Redesigning the interface of a minibinder for NrdI

The starting design is a 71-residue minibinder that lays two helices against NrdI, a protein from the Terrabacteria group. Its first helix makes most of the contacts, running across target helices and onto neighboring loops, where its second helix also meets the target. The structures and binding changes described here all come from computer predictions, with nothing measured in the lab.

Target sequence: MKVVYASRTGNVESIVNRLGVADPIQIETGGEEVHEDYILFTYTDGYGDVPVEVDDFLAANAKNLKGVVVSGDTSYGEAFCGAGSVIAEQYGVPVLYKVENEGSDDDIAQIKKVIA

Starting binder sequence: QKEREEEIKRIKIRIVQRMMRPVNRIASAILEKAEEKAKDGGKAPEEIRKALFKFNQSVKEKFSKIIDKIL

Modelled complex:
């Protein structure tokens, strides 16, 4: 499964690197393209927003999106990982995993299982 | 016609999401202030987090209804 990710402070990048997946695509501008089924890894922008570059990317690449793994900060309570819920509703895909920041080794093991 | 209905749904959600950005930024600022005032320097009180979530959901629902009337 192709991995596409966005990272601002390094948390999502750390997760993707620890998965050891081949040739992940990083979203930098939102103009990137993917032509195969993929899973999105994204951070949450503040209180639950989808990052602007992720929103732009998804609008152009909706067809092959299969699921989302979302990183966030539990200090937001019920808004934790809110970007994932927005994307799931908007594109009709599951939130595969919610992770705090860069996640633990146990989180990485679980993510490997849900993206296999 | 199902594909057009899905596209319209995505556009509506995108518009509401963009309308919510300033509301969510205000919520973040309120939480940061509440954390500064916490006695042990910890997290914002649960009552404040719950009230902000409920308020932001209410605003989102109102925006959604407005956008539904337009589109």
């Amino acid at each position: 499964m192709k991995v596409v990710y966005a990272s601002r402070t390094g948390n999502v990048e750390s997760i993707v690197n620890r998965l050891g997946v081949a040739d992940p695509i990083q979203i930098e501008t939102g103009g990137e393209e993917v032509h195969e089924d993929y899973i999105l890894f994204t951070y949450t922008d503040g209180y639950g927003d989808v990052p602007v570059e992720v929103d732009d990317f998804l609008a152009a690449n909706a067809k092959n999106l299969k699921g989302v793994v979302v990183s966030g900060d539990t200090s937001y309570g019920e808004a934790f990982c809110g970007a994932g819920s927005v994307i799931a509703e908007q594109y009709g895909v599951p939130v595969l995993y919610k992770v705090e920041n860069e996640g633990s080794d146990d989180d990485i093991a679980q993510i490997k299982k849900v993206i296999a | 016609q199902k594909e057009r209905e899905e596209e319209i749904k995505r556009i509506k959600i995108r518009i509401v999401q963009r309308m919510m950005r300033p509301v969510n930024r205000i919520a973040s600022a309120i939480l940061e202030k509440a954390e500064e005032k916490a006695k042990d320097g910890g997290k914002a009180p649960e009552e404040i987090r719950k009230a902000l979530f409920k308020f932001n959901q209410s605003v989102k629902e109102k925006f959604s209804k407005i956008i539904d009337k337009i589109l």

At one end, the binder's Lys9, Arg10 and Ile13 sit against target residues Glu89 to Tyr91. In the middle, its Arg14 and Arg18 pair with the target's Asp55 and Asp56. At the other end, both binder helices gather around target Tyr47. Each candidate below makes replacements in the incumbent, the best binder so far, and is compared with it.

The first candidate combines Arg10Trp and Phe53Arg. Arg10 rests against target Gln90 and Tyr91, and Phe53 against target Glu78 and Ala79, while their backbones hydrogen-bond to Gln90 and Tyr47 respectively. Computed binding goes down sharply. The binder cannot be placed reliably, so there are no new contacts to read. Either end of the interface could be responsible.

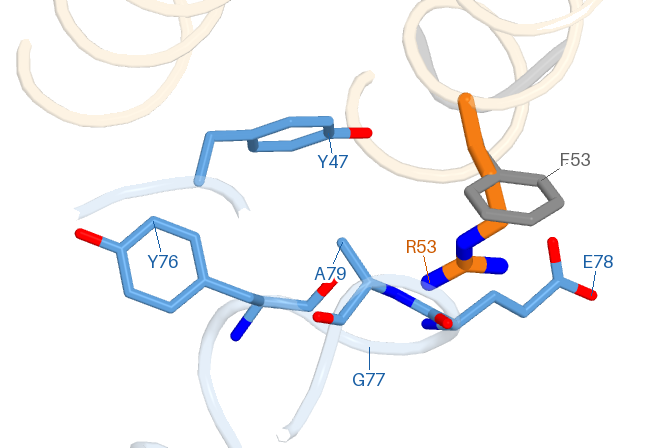
Phe53Arg laid onto the earlier pose near target Tyr47 and Tyr76 to Ala79, with the old side chain gray, the new one orange and target residues blue. The close-ups each come from a single predicted structure, whose polar contacts are dashed; the text goes by what most predictions agree on, which may be fewer bonds.

Leu52Gln and Asn56Phe both face target Tyr47, which Leu52 grazes and Asn56 leans on. This pair scores far below the incumbent and yields no trustworthy pose. A phenyl ring might crowd the tyrosine, or glutamine might make its surroundings too polar, but the effects cannot be separated.

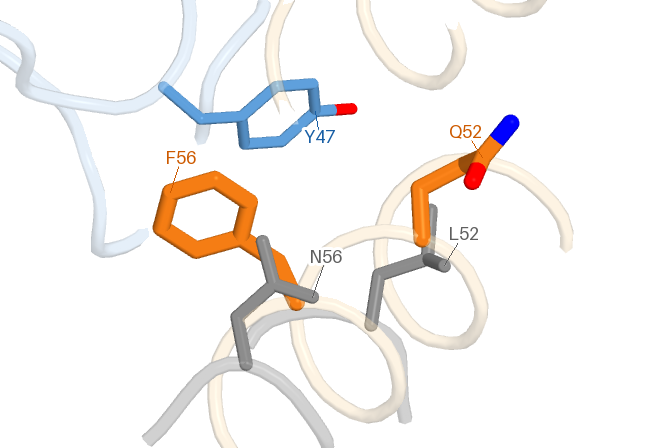
Asn56Phe and Leu52Gln beside target Tyr47.

Next come Ile13Thr and Leu52Val. Ile13 lies across target Glu89 and Gln90, and Leu52 just reaches target Tyr47. The combination is predicted to impair binding. Val52 sits against Tyr47, but Thr13 keeps only Gln90, and binder Lys9 loses its hydrogen bond to the Glu89 backbone. The smaller, more polar threonine probably covers this helix less well, although valine may share the blame.

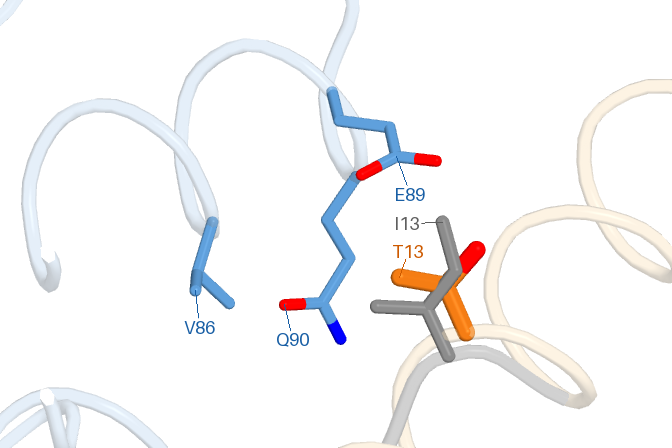
Ile13Thr with target Val86, Glu89 and Gln90.

Ala27Leu enlarges a side chain already touching target Tyr47. Computed binding goes up, and this candidate becomes the incumbent. Leu27 contacts the same tyrosine, binder Asn24 gains a hydrogen bond to its backbone, and binder Leu31 stops packing against it. Leucine plausibly covers more of the aromatic ring than alanine's methyl group can.

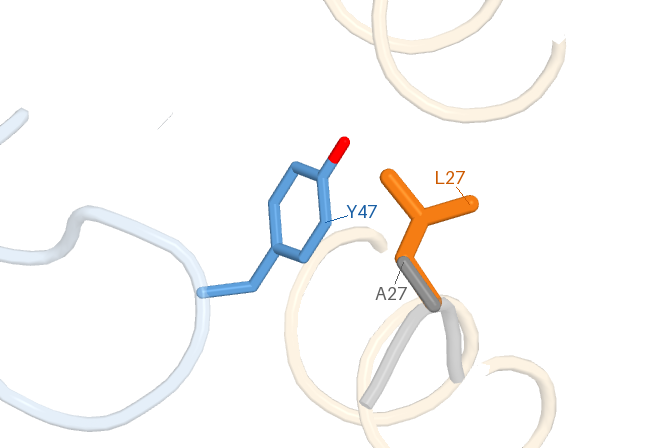
Ala27Leu next to target Tyr47.

Arg21Tyr and Ser28Met replace residues that hydrogen-bond to the target backbone, Arg21 at Val50 and Ser28 at Tyr47. Arg21 also touches target Val52. Together they are predicted to be very damaging. Tyr21 keeps both contacts and adds target Asp49, while Met28 trades the hydrogen bond for contact with target Gly46 and Tyr76. Losing a positive charge near acidic residues, or forcing bulk against the loop, may outweigh the added packing.

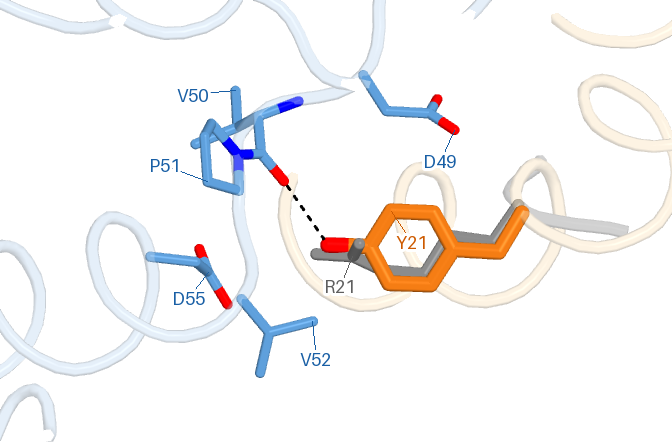
Arg21Tyr with target Asp49 to Val52 and Asp55.

Another candidate pairs Asn24Ser with Phe53Tyr. Asn24 nestles against target Tyr47 and Asp49, hydrogen-bonding to the former's backbone and to the latter, while Phe53 covers target Glu78 and Ala79. It scores well below the incumbent. Ser24 retains only the Asp49 bond. Tyr53 keeps its packing, but both it and binder Ser28 lose hydrogen bonds to Tyr47. New contacts elsewhere, including Ser28 with target Tyr76, apparently do not compensate for the reduced hold on this loop.

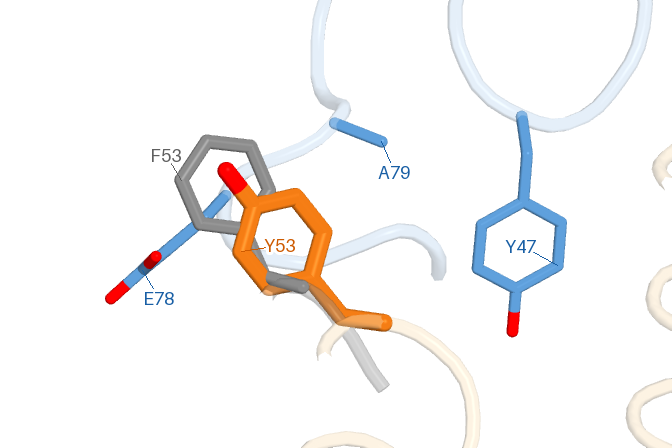
Phe53Tyr near target Tyr47, Glu78 and Ala79.

Arg21Val and Asn56Val put valines where arginine reaches target Val50 and Val52 and asparagine meets target Tyr47. Computed binding falls steeply, and no dependable pose emerges. Valine's short side chain cannot donate a hydrogen bond, which could matter at either position.

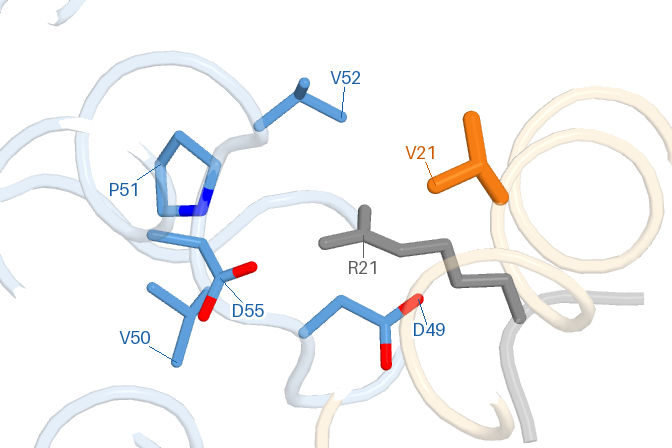
Arg21Val facing target Asp49 to Val52 and Asp55.

Arg49Val shortens a residue that only brushes target Tyr47, Ser75 and Gly77. It is predicted to be tolerated, with essentially no change, and the incumbent stays. Val49 skims the same residues plus target Tyr76, suggesting that the arginine contributes little here.

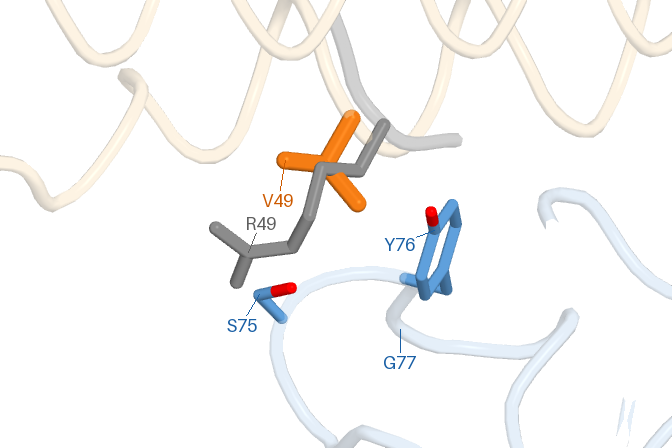
Arg49Val beside target Ser75, Tyr76 and Gly77.

Gln1Ser and Glu6Lys alter the binder's N-terminal end, where neither residue has a lasting target contact. The candidate scores above the incumbent, and both replacements are carried forward. Neither new residue makes a steady contact either, so the contacts do not explain the gain. A more positive binder may suit this acidic surface, but that is conjecture.

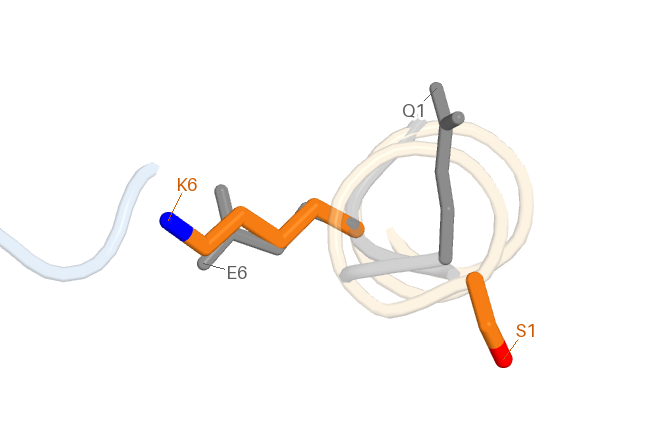
Gln1Ser and Glu6Lys, with no target residue close enough to draw.

Asn24Glu and Phe53Val change the asparagine bonded to target Tyr47 and Asp49 and the ring lying on target Glu78 and Ala79. They are predicted to impair binding severely, leaving the binder's placement uncertain. Glutamate could be repelled by Asp49, and valine could leave a gap where the ring sits.

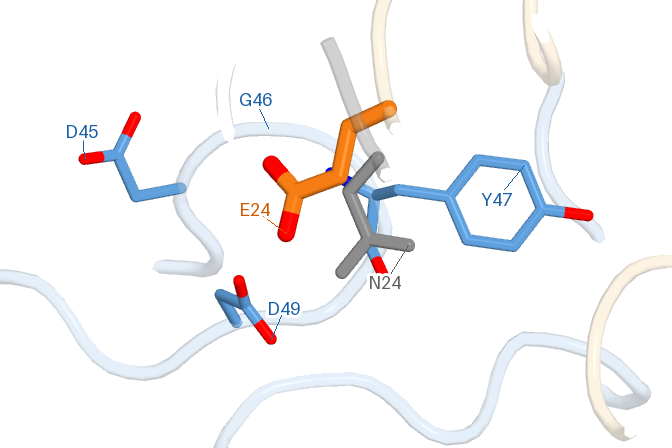
Asn24Glu among target Asp45, Gly46, Tyr47 and Asp49.

Ser28Val, on its own, exchanges the serine that hydrogen-bonds to the backbone of target Tyr47. Computed binding goes down. Val28 presses against target Gly46 and Tyr47, and binder Leu52 loses its packing against Tyr47. In this setting, the nonpolar contact seems a poor trade for the hydrogen bond.

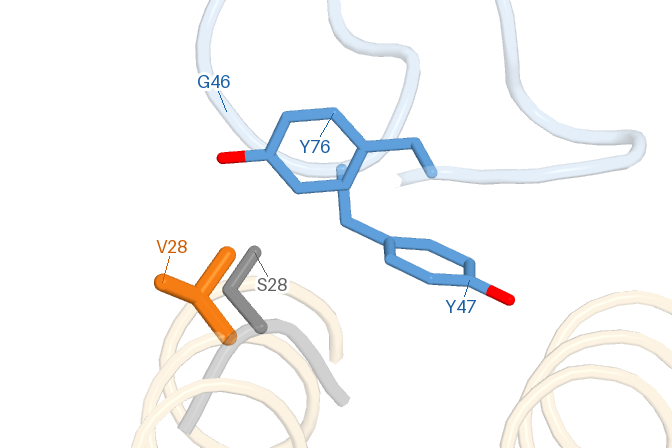
Ser28Val with target Gly46, Tyr47 and Tyr76.

Arg14Lys and Gln17Tyr face the target's acidic helix, where Arg14 forms salt bridges with Asp55 and Asp56, and Gln17 hydrogen-bonds to Asp55. The result scores far below the incumbent. Lys14 keeps the charge but loses the bridges, and Tyr17 turns to target Val86 and Glu89. Glu89 gains a salt bridge with binder Lys60 but parts from binder Lys9. Disengaging from the aspartates is a likely cost, since arginine's broad, longer-reaching tip suits neighboring carboxylates.

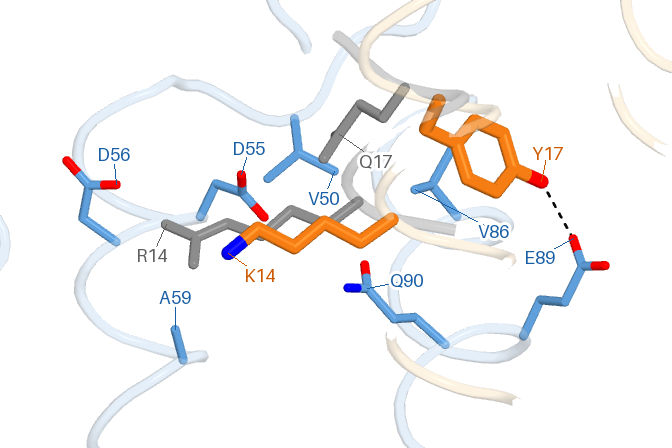
Arg14Lys and Gln17Tyr with target residues including Asp55, Asp56, Val86 and Glu89.

Leu31His puts a polar ring where leucine rests on target Tyr76. The replacement is predicted to be damaging. His31 still touches Tyr76 but gains no hydrogen bond, so it may be partly burying polar atoms without a partner.

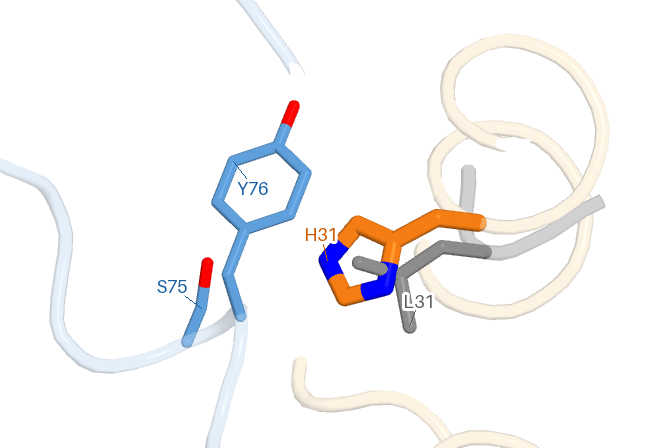
Leu31His near target Ser75 and Tyr76.

With Arg10Ser and Asn56Trp, the side chain against target Gln90 and Tyr91 shrinks, while the one against target Tyr47 grows. Computed binding drops a long way, and the pose is too uncertain to interpret. Lost coverage at position 10 and crowding at position 56 are both plausible.

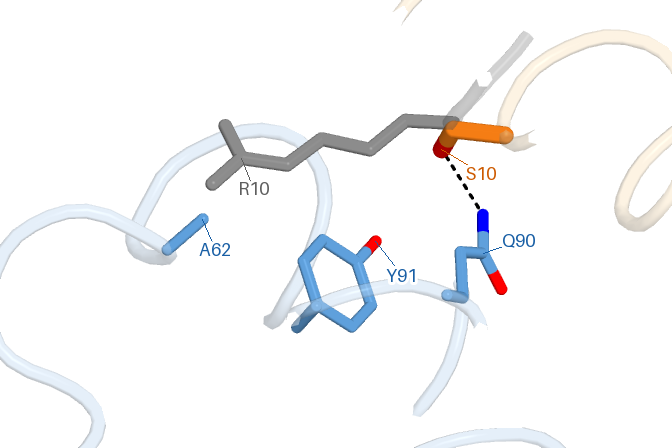
Arg10Ser with target Ala62, Gln90 and Tyr91.

Leu31His and Arg49Val now come together, replacing the leucine on target Tyr76 and the arginine skimming target Tyr47, Ser75 and Gly77. The pair is predicted to improve binding and joins the incumbent. His31 touches both tyrosines and hydrogen-bonds to Tyr47, while Val49 settles against Tyr76. Binder Asn56 gains a hydrogen bond to the Tyr47 backbone, binder Ser28 and Phe53 lose their bonds to that residue, and binder Arg18 loses its bridge to target Asp55. Separately, these replacements score lower and level, respectively. Perhaps removing the long arginine lets the loops settle so that histidine finds a partner.

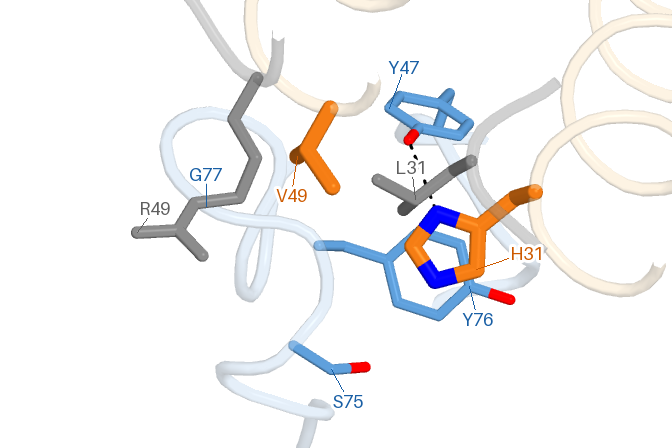
Leu31His and Arg49Val around target Tyr47 and Ser75 to Gly77.

Lys9Tyr and Arg10Pro act on neighbors: Lys9 hydrogen-bonds to the backbone of target Glu89, and Arg10 contacts target Gln90 and Tyr91. This candidate scores far below the incumbent. Tyr9 touches Glu89 without the bond, and Pro10 hardly reaches Gln90. Proline also lacks the backbone hydrogen a helix normally uses, so it may distort the binder as well.

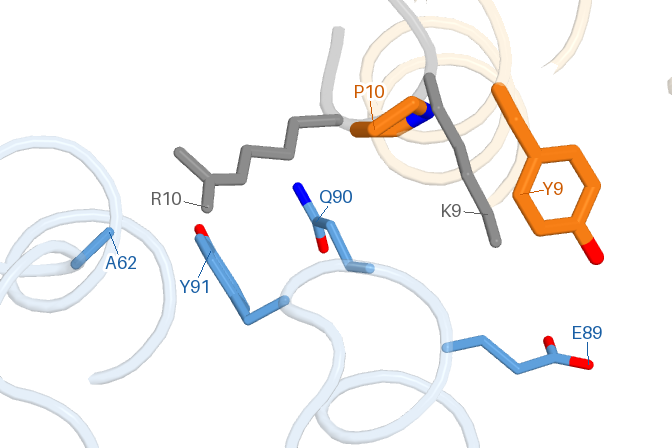
Arg10Pro and Lys9Tyr beside target Ala62 and Glu89 to Tyr91.

Ser28Val returns alongside Asn56Lys. In this incumbent, Ser28 only grazes target Gly46 and Tyr47, and Asn56 hydrogen-bonds to the Tyr47 backbone. The combination is predicted to be advantageous, and both replacements are kept. Val28 rests on Gly46, while Lys56 preserves the backbone bond, lies along Tyr47 and forms a salt bridge with target Asp49. Binder Arg21 loses its bond to target Val50. The new bridge is an appealing explanation, though lysine is never tested alone. Valine may also cost less now that serine has no hydrogen bond to give up.

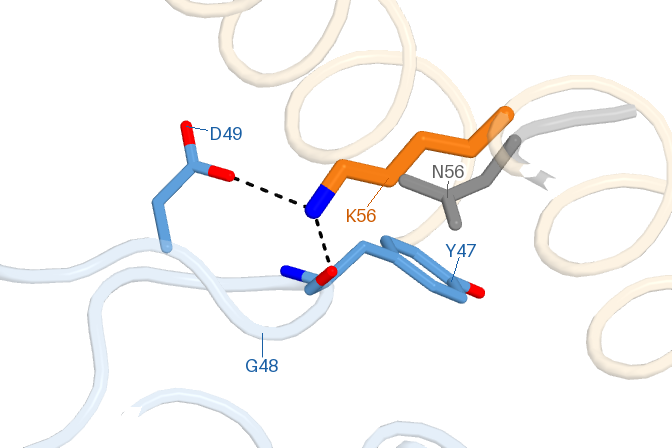
Asn56Lys with target Tyr47, Gly48 and Asp49.

His31Val and Leu52Phe both border target Tyr47. His31 hydrogen-bonds to it and also touches target Tyr76, while Leu52 lies against it. Computed binding goes down substantially. Both new residues contact Tyr47, but position 31 loses its hydrogen bond and its contact with Tyr76. That loss, or crowding by phenylalanine, may outweigh the new contacts made by binder Val28 and Val49.

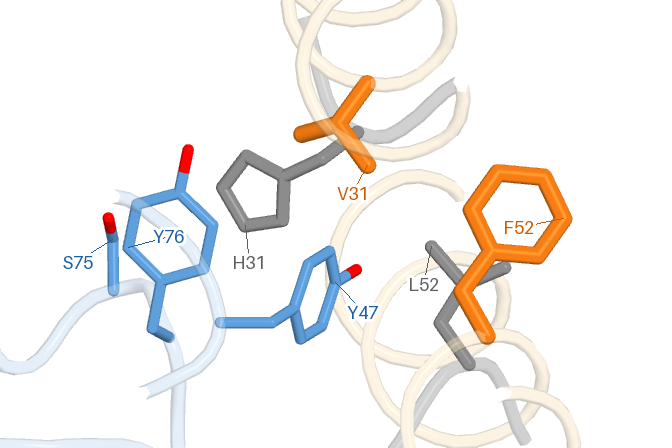
His31Val and Leu52Phe near target Tyr47, Ser75 and Tyr76.

The best design overall carries Gln1Ser, Glu6Lys, Ala27Leu, Ser28Val, Leu31His, Arg49Val and Asn56Lys. It scores far above the starting design, and its interface is predicted with confidence.

Final binder sequence: SKEREKEIKRIKIRIVQRMMRPVNRILVAIHEKAEEKAKDGGKAPEEIVKALFKFKQSVKEKFSKIIDKIL

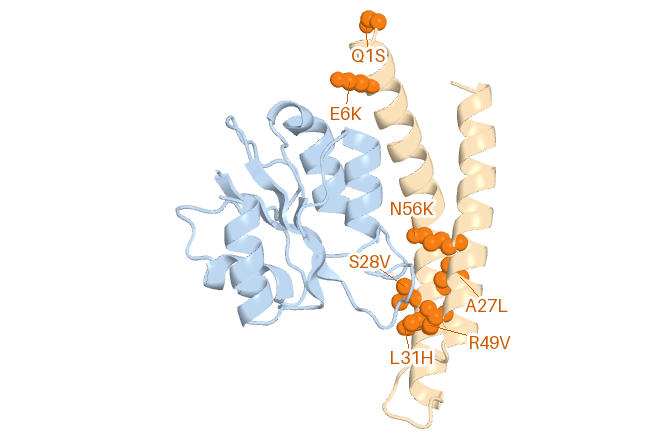
The whole final complex, with the target pale blue, the binder pale orange and side chains that differ from the start as orange spheres.

The predictions favor a binder that surrounds target Tyr47 with nonpolar surface while offering hydrogen bonds to its loop. On the binder, that means leucine at 27, Leu52 and Phe53 retained, asparagine at 24 for the loop backbone and target Asp49, and lysine at 56 reaching the same aspartate. Histidine at 31 is favored together with valine at 49, and valine at 28 is favored only in the design that also has that pair and Lys56.

Along the target's helices, the favored design keeps binder Arg14, Arg18 and Arg21 opposite target Asp55 and Asp56, with polar Gln17 nearby. Its Lys9, Arg10 and Ile13 supply long or nonpolar side chains to cover target Glu89 to Tyr91.

The predictions argue against large aromatics at 56, a shorter or acidic residue at 24, proline within the first helix, and replacing Arg10, Arg14, Arg21 or Phe53. These warnings come from paired replacements, so they mark risks without assigning individual blame. Around Tyr47 especially, judge each replacement together with its neighbors, because the same side chain can appear in both a lower-scoring and a higher-scoring design.